# A nanobody against a hemerythrin-like protein, one change at a time

Let's begin with the surface our binder covers. The target is a hemerythrin-like domain-containing protein from Actinomycetes, and the patch centers on the helix that ends the sequence shown, where acidic side chains lie next to hydrophobic ones. Around it are the start of the chain and a spot where a middle helix runs into a loop.

Here is the target: MSESQTAPNPLLDELKWVHGMLRRDLAACRRLAADAARGAPAGEIREGLSRLRSQGPLFQLRTNCLAFCRFVHHHHGLEDAAVFPRVRRTAPHLAAAVDRLEADHRVVSDLLDEVEAAAGDLTGDAAAQARARLAAALDTLADHLLEHLDYEEDVLGPVFLTW

And here is the starting binder, a nanobody: QVQLQESGGGLVQAGGSLRLSCAASGSSDDLKLMGWYRQAPGKQRELVAAINVNGITFYANSVKGRFTISRDNAANTVYLQMNSLKPEDTAVYYCNVTKAIDDDDQDFYWGQGTQVTVSS

In silico complex, binder last:
């Protein structure tokens, strides 16, 4: 009898890798948005080079948030289309868990839309308000997404050990 | 048919340890996955830990670092070593086994459950 040992499992490894990336990227977006909401409003910088540098971080924040949202949508789309249907077929006792996971994806999708809207406004006339709105939207998204990722790993982890 | 025999539950003080065992018998070839779930009163049954035939393990976040799952493939037996037990670990613990039938079909077997009670 041996103690537990770890060997590669490609599906479980990929799930953990993707979810680790989502957690890391969300934390980075939240940190940058919080800093922007507390830091220099775009209207405070009027020197030429200083103005470009201030707008650069806001453009980077917008770009990072939009890329993050696209990635989450894509990841959830693959799970909805390919992973969850297979779980329902091969592990029917998990149907209620899959129902919750799909409902979570719909909630997260709405929250991503709010993040996208606030990020889109970062370069507009109401940029100071957009920075605060974005930070709040990311905090709300984090509350739901991080709990969803933890739950999904507990549901799918054992399933992927049989695939 | 796979029959599951669980043992090792009981009452323990917080900080203590228990070791659960579950032996599979009958038509117990092709056991892809063996594991433990638990259900506290008023809660849904939840994963604790699982281990496949190759020794790959998965743990719920709430038990990582405290619980260790292992299996003896020759004996078709799965073990759960539970250390640093907390009152929150109080639940009925169920052995679960996944048996391959063919390429895409699987059967799932559950034990009767064993009570673990952790007092403060």
């Amino acid at each position: 009898m041996s103690e537990s040992q770890t060997a590669p499992n490609p599906l479980l490894d990929e799930l953990k890798w993707v979810h680790g990336m989502l957690r890391r990227d969300l934390a980075a977006c939240r940190r940058l948005a919080a800093d922007a909401a507390r830091g220099a409003p775009a209207g405070e910088i009027r020197e030429g080079l200083s103005r470009l540098r201030s707008q650069g971080p806001l453009f980077q924040l917008r770009t990072n948030c939009l890329a993050f949202c696209r990635f989450v949508h894509h990841h959830h789309g693959l799970e909805d289309a390919a992973v969850f249907p297979r779980v329902r077929r091969t592990a029917p006792h998990l149907a209620a868990a899959v129902d919750r996971l799909e409902a979570d994806h719909r909630v997260v999708s709405d929250l991503l839309d709010e993040v996208e809207a606030a990020a889109g406004d970062l370069t507009g006339d109401a940029a100071a308000q957009a920075r605060a709105r974005l930070a709040a939207a990311l905090d709300t998204l984090a509350d739901h997404l991080l709990e969803h990722l933890d739950y999904e790993e507990d549901v799918l982890g054992p399933v992927f050990l049989t695939w | 048919q796979v029959q599951l025999q669980e043992s090792g539950g009981g009452l323990v003080q917080a900080g203590g340890s228990l070791r659960l065992s579950c032996a599979a018998s009958g038509s117990s070839d092709d056991l892809k996955l063996m594991g433990w779930y638990r259900q506290a009163p008023g809660k849904q049954r939840e994963l604790v830990a699982a281990i496949n035939v190759n020794g790959i393990t998965f743990y719920a976040n709430s038990v990582k670092g405290r619980f260790t799952i292992s299996r003896d493939n020759a004996a078709n037996t799965v073990y759960l070593q539970m250390n640093s037990l907390k009152p929150e670990d109080t639940a009925v613990y169920y052995c679960n086994v996944t048996k391959a039938i063919d390429d895409d079909d699987q059967d799932f077997y559950w034990g009767q459950g064993t009570q673990v009670t952790v007092s403060s």

Every structure and every effect on binding here is computed, and none is measured. Numbering runs sequentially along each chain and follows no antibody scheme.

At the outset, the nanobody's CDR1 and CDR2 loops and its framework residue L47 gather around the target helix from E153 to T162, while CDR3 reaches across to target T90, A91 and H93. We compare each step with the best design so far, which I'll call the reference. Try guessing as we go.

## Step 1: T to I at position 57

Binder T57, in CDR2, only grazes target L161. Isoleucine keeps the branched shape and gives up the hydroxyl. With this change, the model suggests, the binder may well bind the target much as before.

I57 brushes target S2 and L161. Neither side chain seems engaged enough for its polarity to matter, and we keep T57.

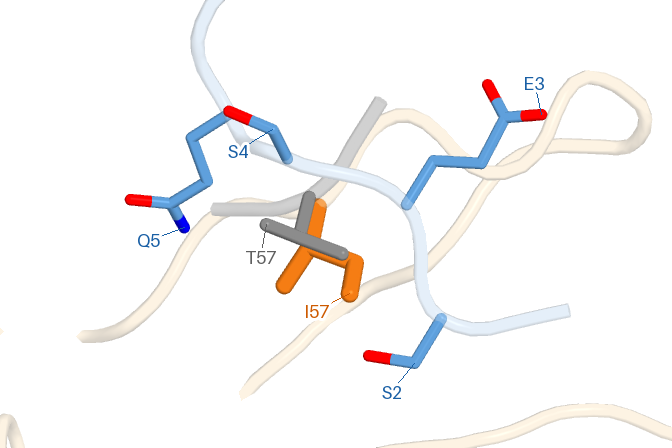
T to I at position 57 near target S2, E3, S4 and Q5, with the old side chain gray, the new one orange and target residues blue. Here and below, any dashes link polar atoms that lie close in one sampled model; the text goes by what most predictions agree on, which may be fewer bonds.

## Step 2: N to V at position 52

Binder N52, also in CDR2, makes a hydrogen bond to the backbone of target L161. If the binder takes on valine here, its predicted engagement with the target is severely impaired.

The model can no longer place the binder with confidence, so we have no new contacts to read. Valine is similar in size, but its side chain cannot hydrogen bond, which is a likely cause. N52 stays.

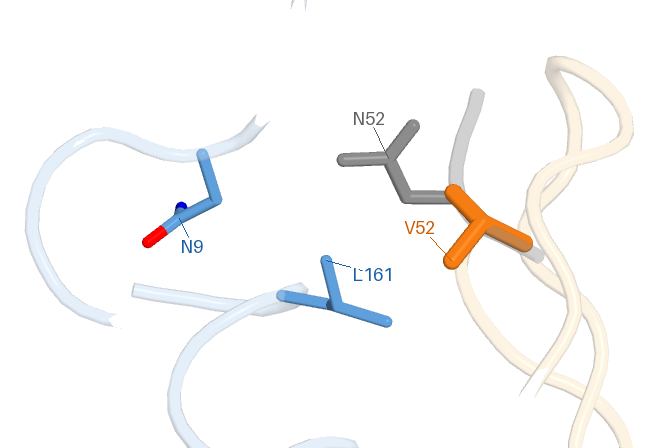
N to V at position 52, with target N9 and L161.

## Step 3: N to W at position 52

Now the same asparagine, with its bond to the target's L161 backbone, gives way to tryptophan. According to the prediction, this makes the binder far worse at holding the target.

Again no reliable arrangement emerges. Tryptophan can donate a hydrogen bond, but its large rings probably cannot put that donor where the small amide sits. The reference is unchanged.

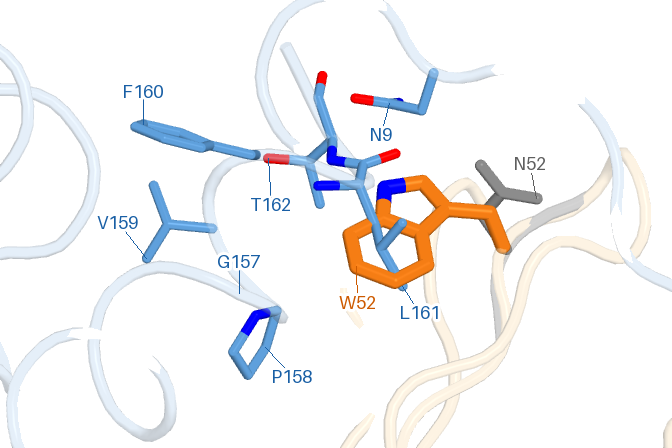
N to W at position 52, laid onto the reference pose, with target N9 and G157 through T162.

## Step 4: I to Q at position 56

Binder I56, in CDR2, rests against target L161, and we replace it with polar glutamine. The substitution enhances predicted affinity for the target.

Q56 lies against target A7 and hydrogen bonds to the backbone of P8, in the loop near the start of the chain. That loop offers polar backbone groups, so the gain may come from the new bond, from removing a greasy side chain beside them, or both. We carry Q56 forward.

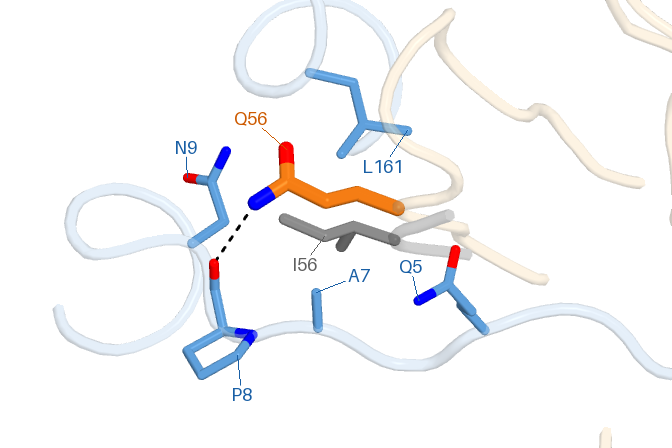
I to Q at position 56, with target Q5, A7, P8, N9 and L161.

## Step 5: G to R at position 55

Next door, binder G55 has only glancing contact with target Q5 and T6. Arginine adds a long, positively charged side chain. The predicted verdict on binding: essentially no effect.

R55 just skims target T6 and finds no salt bridge, so its charge presumably stays in water. We keep the glycine.

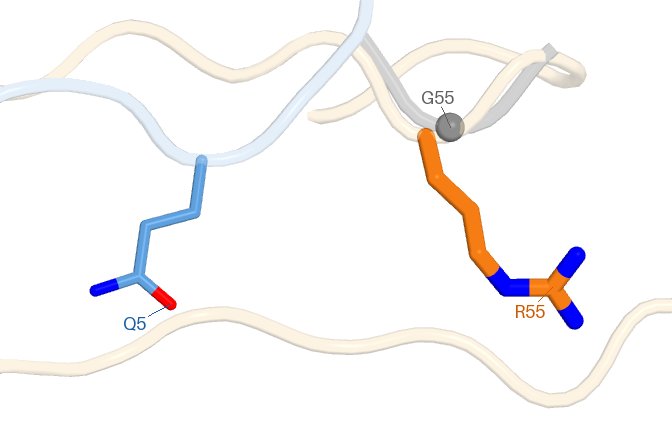
G to R at position 55, with target Q5.

## Step 6: D to N at position 104

Over in CDR3, binder D104 forms a salt bridge with target R89. Asparagine keeps the shape and removes the charge. With this change, the binder is expected to bind the target about as well as before.

N104 makes only faint contact with R89. Perhaps the bridge is worth little because water competes for both charges, as it often does on a protein surface. D104 remains.

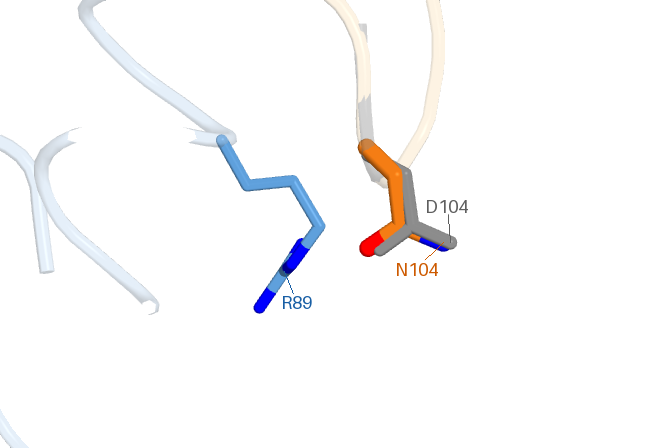
D to N at position 104, with target R89.

## Step 7: Y to S at position 59

Binder Y59, in CDR2, lightly touches target D154. If the binder takes on the much smaller serine, its modelled engagement with the target will likely be preserved.

S59 has no lasting contact with the target, which suggests that the ring contributes little directly. With nothing gained, we keep Y59.

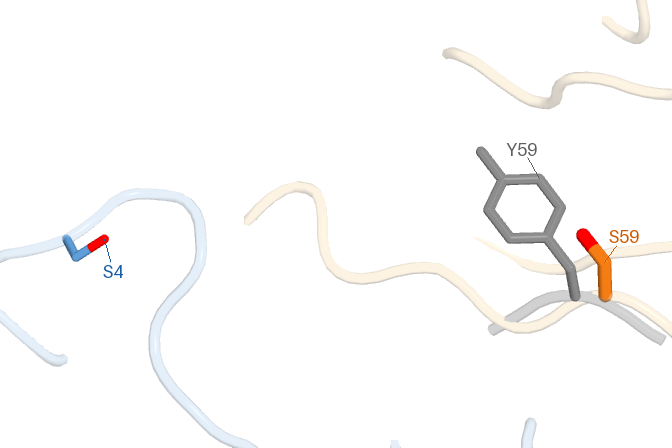
Y to S at position 59, with target S4.

## Step 8: Y to W at position 59

Now that same tyrosine, at the fringe of target D154, becomes the larger tryptophan. According to the prediction, this makes the binder worse at holding the target.

W59 grazes D154 just as tyrosine does, so the contacts don't explain the loss. Since serine is tolerated, extra bulk may be the trouble. We stay with tyrosine.

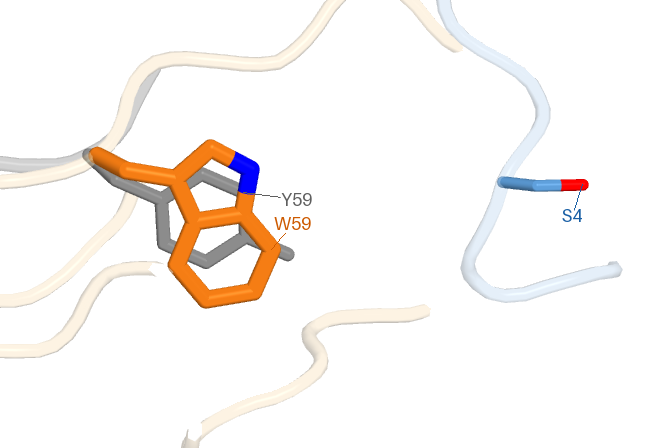
Y to W at position 59, with target S4.

## Step 9: F to Y at position 58

Binder F58, in CDR2, lies across target L12, E153, D154, G157 and P158. Tyrosine adds a single hydroxyl to that ring. The substitution enhances computed affinity for the target.

Y58 keeps all that packing and also reaches target K16. It hydrogen bonds to the backbones of E153 and D154 and to the D154 side chain. The likely lesson is that this partly polar surface suits a ring that can also hydrogen bond. Y58 joins Q56 in the reference.

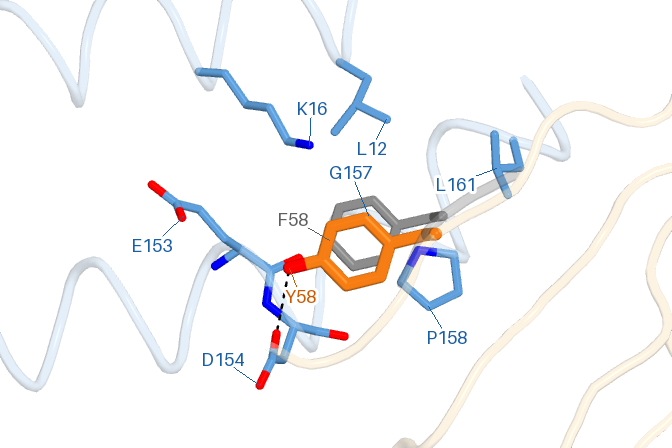
F to Y at position 58, with target L12, K16, E153, D154, G157, P158 and L161.

## Step 10: Q to L at position 56

In the current reference, binder Q56 hydrogen bonds to the backbone of target A7. Leucine offers similar bulk with no polar group. The predicted verdict on binding: unfavorable.

L56 leans on target P8, and the hydrogen bond is gone. Both leucine and isoleucine now trail glutamine, suggesting that bulky hydrophobic side chains suit this spot poorly. We keep Q56.

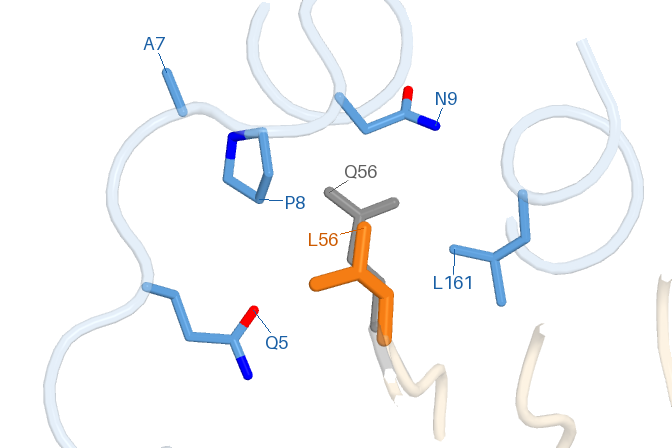
Q to L at position 56, with target Q5, A7, P8, N9 and L161.

## Step 11: Q to G at position 56

This time binder Q56, bonded to the target's A7 backbone, loses its side chain altogether. With glycine, the model suggests, the binder may well bind the target much as before.

G56 merely brushes target L161, so glutamine's hydrogen bond appears dispensable. Avoiding hydrophobic bulk may matter more, although glycine's flexibility could also make up for the lost bond. Q56 stays.

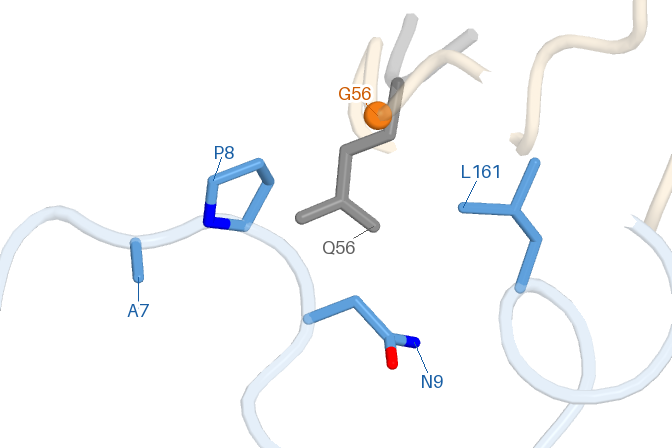
Q to G at position 56, with target A7, P8, N9 and L161.

## Step 12: D to V at position 105 and F to P at position 108

Here two CDR3 changes come together. Binder D105, which has no stable target contact, becomes valine, and binder F108, which sits against target T90, A91 and H93, becomes proline. If the binder takes on both, its predicted engagement with the target is enhanced.

V105 skims target R89, T90 and P92, while P108 packs against H93 alone. Between them, binder Q106 trades its side-chain bond to the target's T90 backbone for a bond between the two backbones. It also gains packing and a hydrogen bond with target T162, against which binder K32 no longer packs.

Proline may stiffen the loop in a useful shape, or losing the aspartate may let it settle differently. We can't credit either change alone, and we carry both forward.

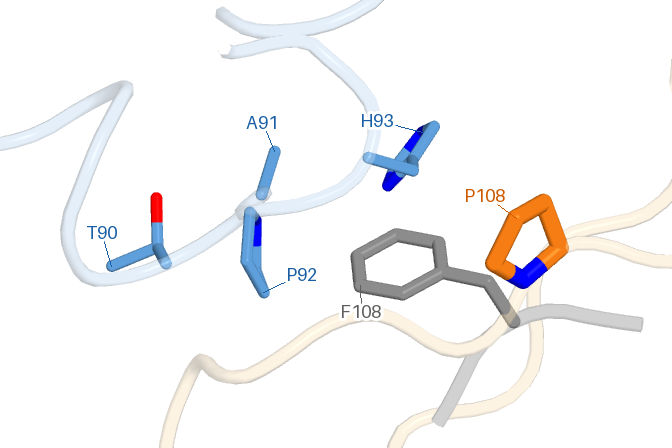
F to P at position 108, with target T90, A91, P92 and H93.

## Step 13: D to S at position 104

In this new reference, binder D104 only grazes target T90. We swap it for small, uncharged serine. The substitution is roughly neutral with respect to predicted affinity.

S104 has the same faint contact. Two different changes have now removed this charge at no clear cost, so the position looks peripheral. We keep D104.

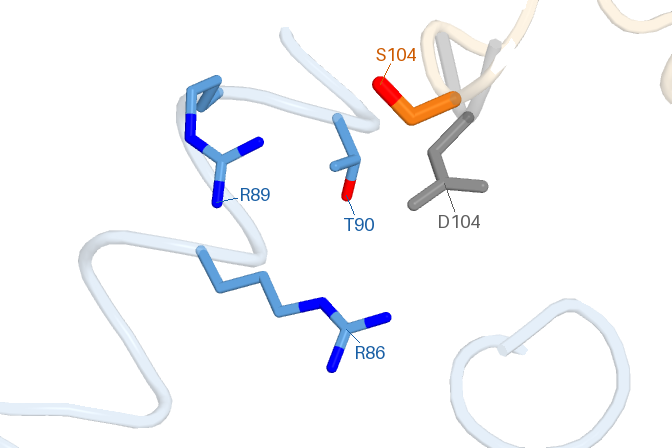
D to S at position 104, with target R86, R89 and T90.

## Step 14: L to P at position 33

In CDR1, binder L33 nestles against target P158, L161 and T162. According to the prediction, proline here makes the binder far worse at holding the target.

The model finds no dependable placement for this variant. Proline lacks leucine's reach and also constrains the backbone, so it could spoil the hydrophobic packing, the binder's local shape, or both. L33 stays.

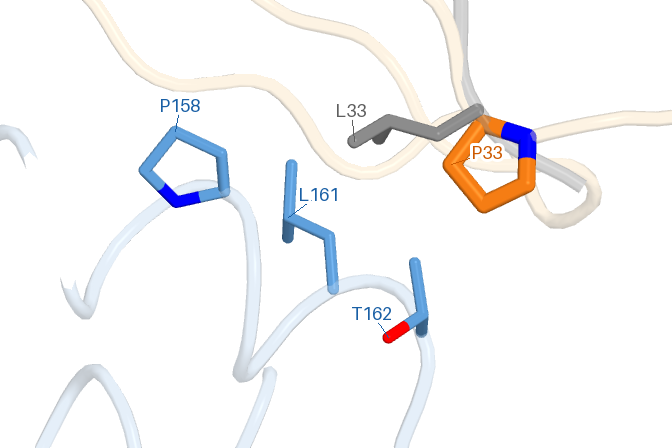
L to P at position 33, laid onto the reference pose, with target P158, L161 and T162.

## Step 15: Q to L at position 106

Binder Q106, in CDR3, pairs its backbone with that of target T90, and both packs against and hydrogen bonds to target T162. Leucine removes its side-chain amide. The predicted verdict on binding: little or no effect.

L106 keeps the backbone bond and the packing but loses the bond to T162. Elsewhere, binder N61 gains a hydrogen bond to target D150. The retained contacts may be the ones that count, though the new bond could be compensating. We keep Q106.

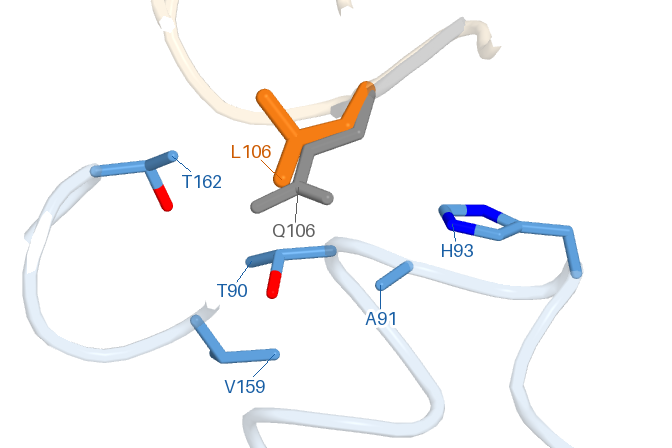
Q to L at position 106, with target T90, A91, H93, V159 and T162.

## Step 16: N to Q at position 52

Binder N52 now packs against target L161 as well as bonding to its backbone. Glutamine carries the same amide, one carbon farther out. The substitution sharply reduces predicted affinity for the target.

As with valine and tryptophan, the model cannot settle on a trustworthy complex. Having the amide is apparently not enough, and its exact reach probably matters too. N52 remains.

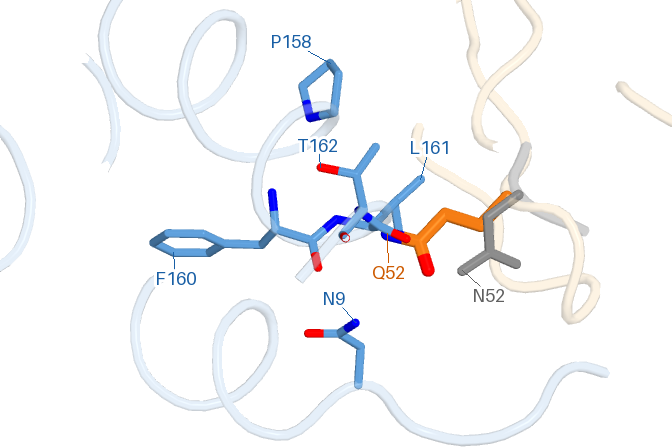
N to Q at position 52, laid onto the reference pose, with target N9, P158, F160, L161 and T162.

## Step 17: Y to H at position 58

Binder Y58 covers target L12, K16, E153, D154, G157 and P158, with hydrogen bonds to E153 and D154. Histidine offers a smaller, polar ring. With this change, the binder is expected to bind the target about as well as before.

H58 packs less widely, against target E153, G157 and P158, but hydrogen bonds to K16, D154 and the E153 backbone. Binder N61 also picks up a bond to target D150. This fits the idea that the site favors a ring able to hydrogen bond. We keep Y58.

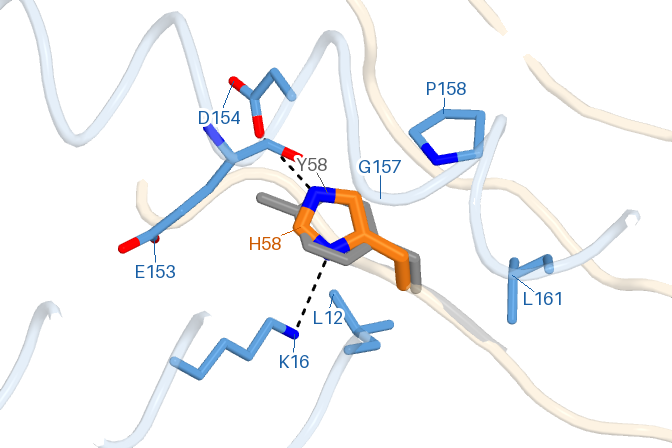
Y to H at position 58, with target L12, K16, E153, D154, G157, P158 and L161.

## The changes taken together

The best design is the reference from step 12, and its predicted binding is far better than that of the starting nanobody. It carries I to Q at position 56, F to Y at position 58, D to V at position 105 and F to P at position 108.

Here is its sequence: QVQLQESGGGLVQAGGSLRLSCAASGSSDDLKLMGWYRQAPGKQRELVAAINVNGQTYYANSVKGRFTISRDNAANTVYLQMNSLKPEDTAVYYCNVTKAIDDDVQDPYWGQGTQVTVSS

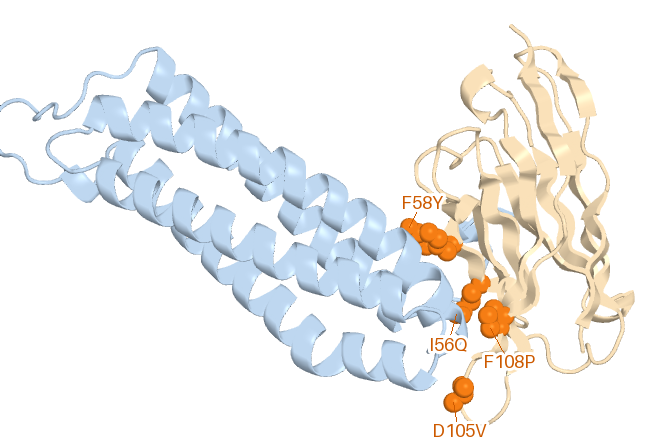
The whole final complex, with the target pale blue, the binder pale orange and the side chains that differ from the start as orange spheres.

So what does this target want from a binder? The predictions favor nonpolar packing around target P158 and L161, supplied by binder L33, with L47 and A50 also against P158. They favor asparagine at binder position 52, bonded to the target's L161 backbone, and a hydrogen-bonding ring, tyrosine or histidine, at position 58 beside target E153 and D154.

At binder position 56, they favor glycine or glutamine, which in the final model bonds to target A7, P8 and N9. In CDR3, they favor V105 and P108 as a pair, with glutamine or leucine at 106 holding the target's T90 backbone and resting on T162. Charge at binder position 104 appears optional.

To follow these predictions, avoid bulky hydrophobic side chains at binder position 56 and tryptophan at 59. Above all, avoid proline at 33 and leave N52 in place, since even its close relative glutamine comes at a large predicted cost.